Target, a RelE/ParE family toxin from Pseudomonadota: MRLVWSAMARNDRLRIMTVVAQDNPAAAVALDEAFRDKARRAARNPRLYKPGRCIETHEIVVTPNYVMIYQVQEDEVEILRILHARQQWP

Starting binder, a nanobody numbered sequentially along its chain: QVQLVESGGGLVQPGGRLRLSCAASGFTSPPGLMQWYRQSPGTERELVAAILEFLNMKDYGDSVKGRFTISRDNAKTTVYLEMNSLKPEDTATYYCSAFQNRKNYWGRGTQVTVSS

The site is a helical surface running from target Arg10 to Asp32, with nonpolar side chains such as Leu14, Met17 and Val29 set among charged and polar ones. Every structure and outcome here is computed, and none is measured. Each variant changes the baseline, meaning the best binder so far.

## Variant 1

Phe99→Tyr alters a CDR3 ring that rests against target Arg15, Thr18 and Val19. Carrying it, the nanobody is predicted to bind more weakly than the baseline. Of those three partners, tyrosine keeps only Arg15, and contacts rearrange around CDR2. The added hydroxyl may suit this partly nonpolar patch poorly.

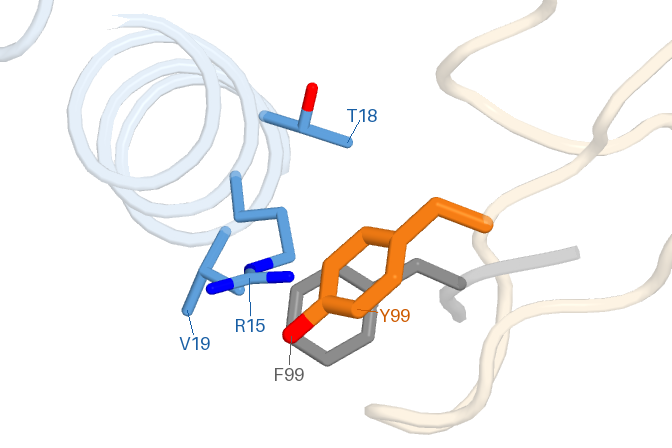
Phe99→Tyr beside target Arg15, Thr18 and Val19, with the old side chain gray, the new one orange and target residues blue. Here and below, any dashes link polar atoms that lie close in one sampled model; the description keeps to bonds found in a majority of the models.

## Variant 2

Asp59→Gly removes a CDR2 side chain that lies against target Arg10 and forms a salt bridge with it. This variant is predicted to bind far less tightly. No reliable binding position emerges, suggesting that the charge pair helps anchor the nanobody.

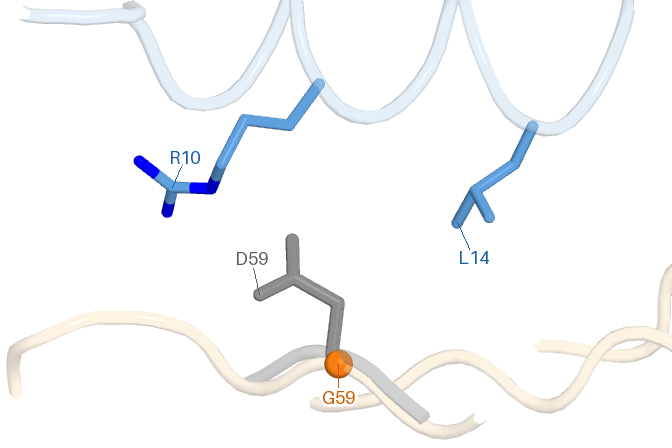
Asp59→Gly overlaid on the baseline pose, near target Arg10 and Leu14.

## Variant 3

Met57→Arg replaces a CDR2 residue that only grazes target Leu14 and Met17. The change seems to help predicted binding. Arginine forms a salt bridge with target Asp32, which apparently outweighs the like charge of nearby target Arg13. This becomes the baseline.

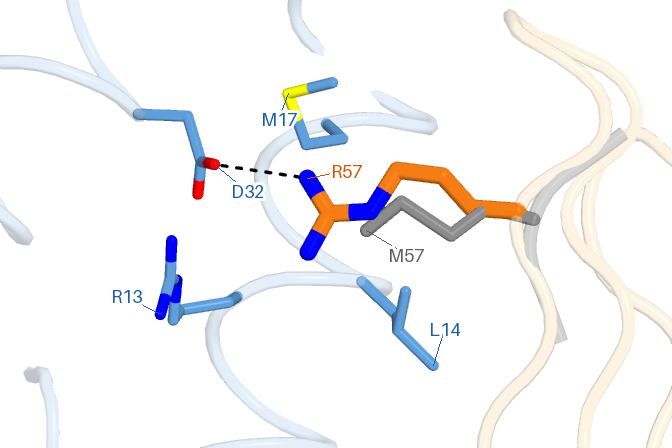
Met57→Arg among target Arg13, Leu14, Met17 and Asp32.

## Variant 4

Asn101→Gly strips a CDR3 side chain that, in this baseline, brushes target Gln22. The result is probably a weaker binder, by prediction. The nanobody shifts, and the glycine backbone hydrogen-bonds to target Glu33. Binder Leu47, Leu52 and Phe54 each lose a contact, which may cost more than the new bond returns.

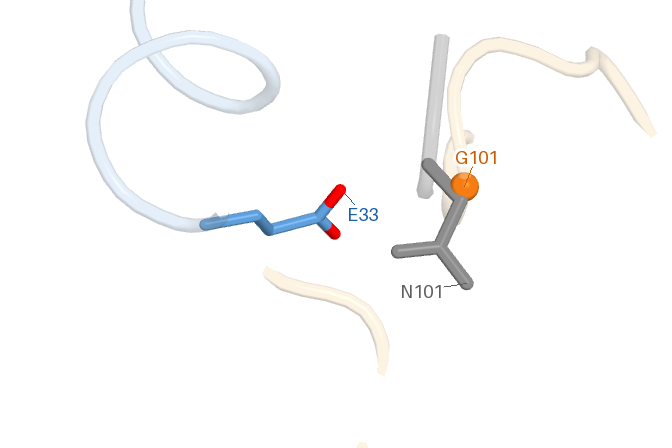
Asn101→Gly near target Glu33, with the old binder overlaid on the new pose.

## Variant 5

Gln100→Asn shortens a CDR3 residue with no consistent partner on the target. This variant is computed to bind much less tightly, and it cannot be placed with confidence. The contacts do not explain why.

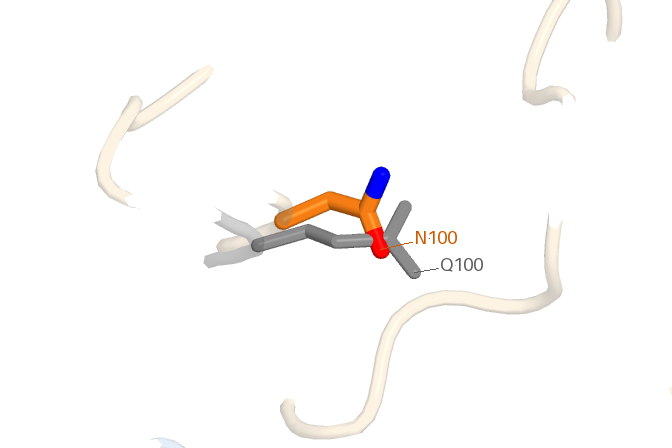
Gln100→Asn overlaid on the baseline pose, with no target residue close enough to show.

## Variant 6

Asn104→Asp puts a negative charge on a CDR3 residue that hydrogen-bonds to target Arg15. The change appears to improve modelled binding. The hydrogen bond becomes a salt bridge, probably adding electrostatic attraction with almost no change in shape. Asp104 joins the baseline.

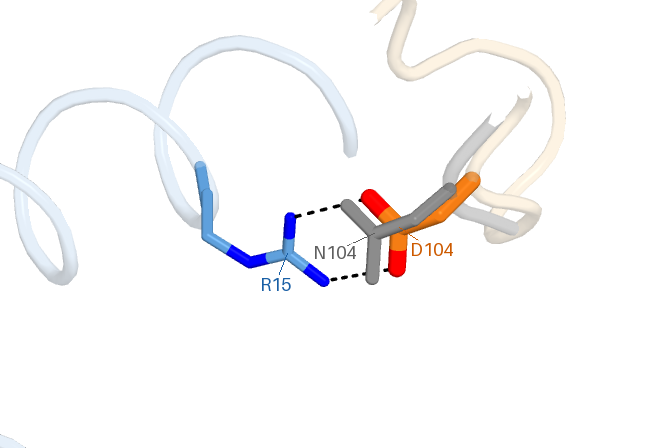
Asn104→Asp beside target Arg15.

## Variant 7

Leu33→Phe enlarges a CDR1 residue nestled against target Leu14, Arg15 and Thr18. With it, the nanobody is expected to be a weaker binder. The ring keeps the same partners and binder Leu47 reaches target Ala7, but binder Asn101 loses its hydrogen bond to target Gln22. The extra bulk may disturb the neighboring fit.

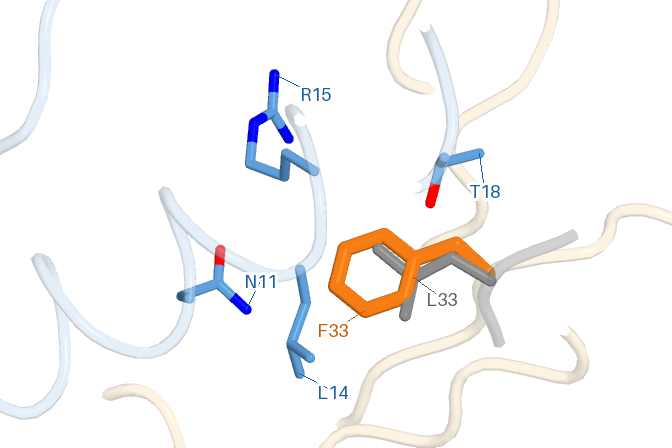
Leu33→Phe among target Asn11, Leu14, Arg15 and Thr18.

## Variant 8

Phe54→Leu/Leu55→Arg/Gln100→Asn/Asn101→Gly alters two loops. In CDR2, Phe54 covers target Met17, Ala21, Pro25 and Val29, while Leu55 meets Met17 and Val29. In CDR3, Gln100 grazes target Gln22 and Asn101 hydrogen-bonds to it.

This variant is predicted to bind more tightly and becomes the baseline. Leu54 retains target Met17 and Val29, Arg55 retains Val29, and both new CDR3 residues touch the target only lightly. These sparser contacts do not explain the gain, and no single change can take the credit. Both CDR3 changes fared worse alone, so their effect seems to depend on context.

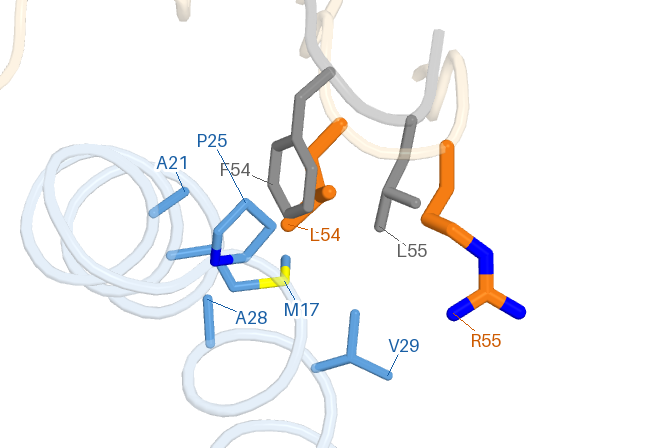
Phe54→Leu/Leu55→Arg near target Met17, Ala21, Pro25, Ala28 and Val29.

## Variant 9

Leu52→Arg introduces a charge where CDR2 lies against target Leu14 and Met17. It seems to hurt predicted binding badly, leaving no dependable model of the complex. A charged group is probably costly to bury on this greasy patch.

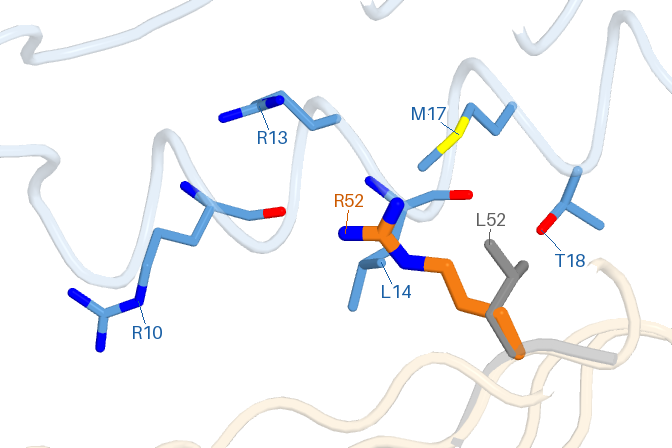
Leu52→Arg overlaid on the baseline pose, near target Arg10, Arg13, Leu14, Met17 and Thr18.

## Variant 10

Asp104→Gln neutralizes the CDR3 residue that pairs with target Arg15. Carrying it, the nanobody is expected to bind far more weakly. Glutamine finds no lasting partner, and binder Phe99 loses target Thr18 and Val19. Since aspartate also outdoes asparagine here, the negative charge is the likely advantage.

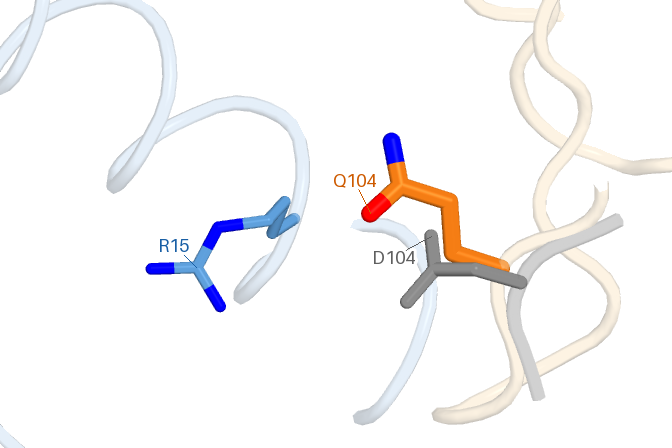
Asp104→Gln beside target Arg15.

## Variant 11

Pro30→Val/Arg55→Ile/Asn100→Gln/Arg102→Leu spans all three loops. Pro30 has no steady partner, Arg55 rests against target Val29, Asn100 grazes target Thr18 and Gln22, and Arg102 brushes Gln22.

This variant is modelled as binding much less tightly. Ile55 spreads over target Met17, Pro25 and Val29, Leu102 skims Val19, and the other two new residues make no stable contact. Binder Asp59 no longer lies snugly against target Arg10, and binder Leu47 and Leu54 each lose a contact while others form. These losses may matter, but no one change can be blamed.

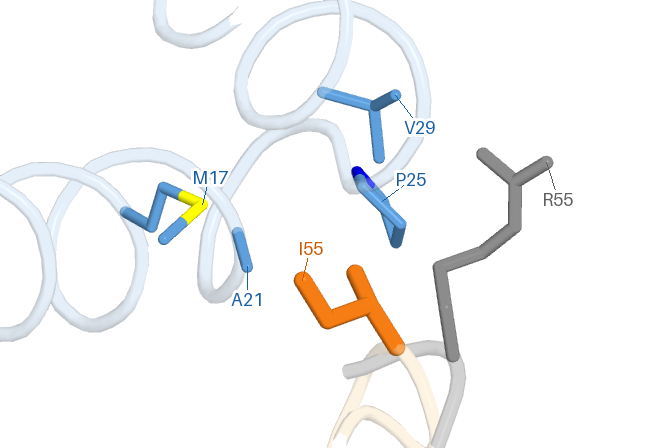
Arg55→Ile near target Met17, Ala21, Pro25 and Val29, with the old binder overlaid on the new pose.

## Variant 12

Asp59→Phe puts an aromatic ring in place of the CDR2 acid paired with target Arg10. The change appears very harmful to computed binding. The ring touches target Arg10 and Leu14, but nonpolar contact apparently cannot replace the salt bridge.

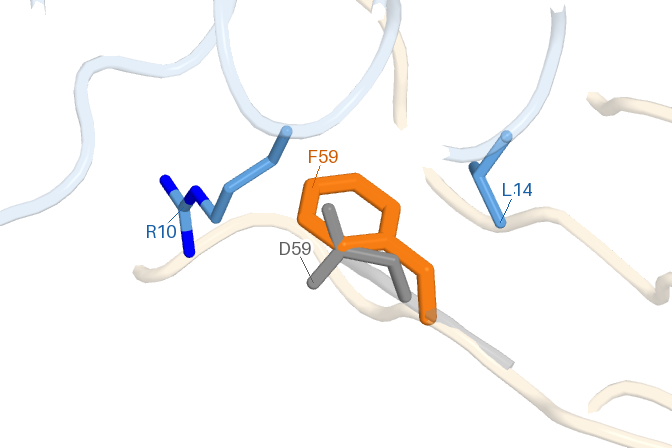
Asp59→Phe beside target Arg10 and Leu14.

## Variant 13

Leu33→Met/Leu54→Thr/Asp59→Glu/Gly101→Ala changes residues across the site. Leu33 meets target Leu14, Arg15 and Thr18, and Leu54 meets Met17 and Val29. Asp59 pairs with target Arg10, while Gly101 skims Thr18, Val19 and Gln22.

The prediction is for a far weaker binder, with no trustworthy placement. Glutamate preserves the charge at 59, but the accompanying changes leave open whether it would be tolerated alone.

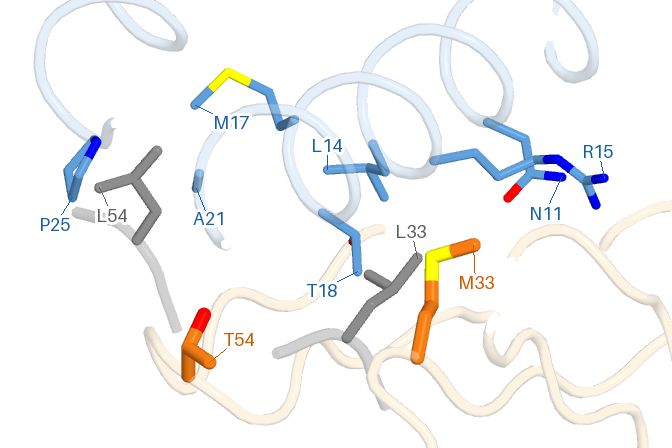
Leu33→Met/Leu54→Thr near target Asn11, Leu14, Arg15, Met17, Thr18, Ala21 and Pro25.

## Variant 14

Asp59→Lys reverses the charge that pairs with target Arg10. This variant is predicted to bind far less tightly, and its position on the target is uncertain. Lysine probably turns an attraction into a repulsion.

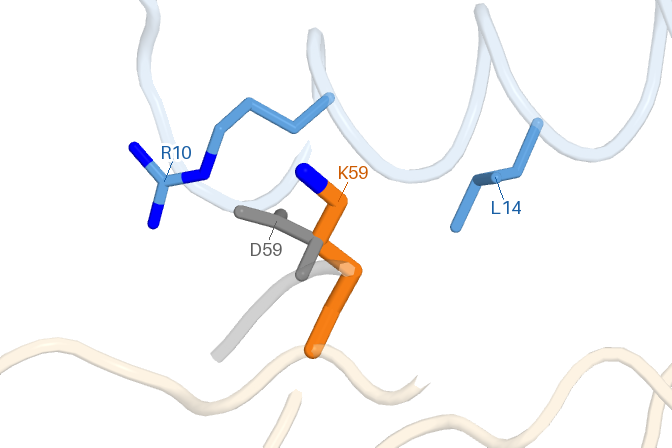
Asp59→Lys near target Arg10 and Leu14.

## Variant 15

Leu33→Trp/Leu52→Trp/Arg57→Ile/Gly101→Gln replaces both leucines that touch target Leu14. It also removes Arg57, which lies along target Met17 and pairs with Asp32, and adds a side chain at the lightly contacting Gly101.

The set seems to damage predicted binding severely, and no convincing complex results. Crowding by two tryptophans and loss of the salt bridge are both plausible causes, though neither is isolated.

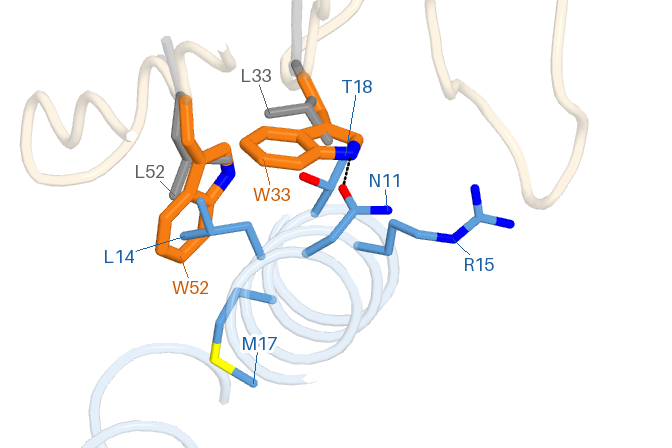
Leu33→Trp/Leu52→Trp near target Asn11, Leu14, Arg15, Met17 and Thr18.

## Variant 16

Gly101→Tyr adds a ring where CDR3 skims target Thr18, Val19 and Gln22. With it, the nanobody is expected to bind more weakly. Tyrosine settles against target Gln22, and binder Arg102 regains target Val19. The added contacts do not account for the decline.

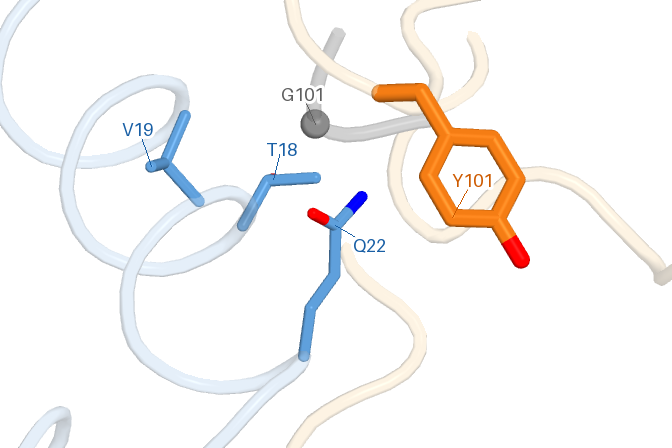
Gly101→Tyr beside target Thr18, Val19 and Gln22.

## What this target wants

The best design is variant 8, which carries Phe54→Leu/Leu55→Arg/Met57→Arg/Gln100→Asn/Asn101→Gly/Asn104→Asp. It has a confidently modelled interface and is predicted to bind far better than the starting nanobody.

Final sequence: QVQLVESGGGLVQPGGRLRLSCAASGFTSPPGLMQWYRQSPGTERELVAAILELRNRKDYGDSVKGRFTISRDNAKTTVYLEMNSLKPEDTATYYCSAFNGRKDYWGRGTQVTVSS

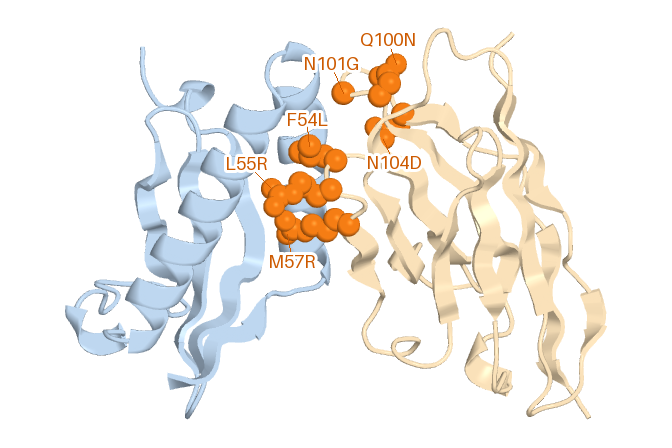
The whole final complex, with the target pale blue, the binder pale orange and side chains that differ from the start as orange spheres.

The predictions favor a nonpolar center flanked by complementary charges. Binder Leu33, Leu52 and Phe99 cover the target surface from Leu14 to Val19, while binder Leu54 and Arg55 reach Val29. Around them, aspartates at binder positions 59 and 104 meet target Arg10 and Arg15, and an arginine at 57 meets target Asp32. The framework contributes too, although it was never varied: binder Gln35, Tyr37 and Leu47 engage target Asn11, and binder Tyr60 and Asp62 engage Arg10.

The predictions argue against losing the acid at binder position 59 or 104, placing arginine at 52, or substituting phenylalanine at 33 or tyrosine at 99 or 101. They support the changes at 54, 55, 100 and 101 only as a set.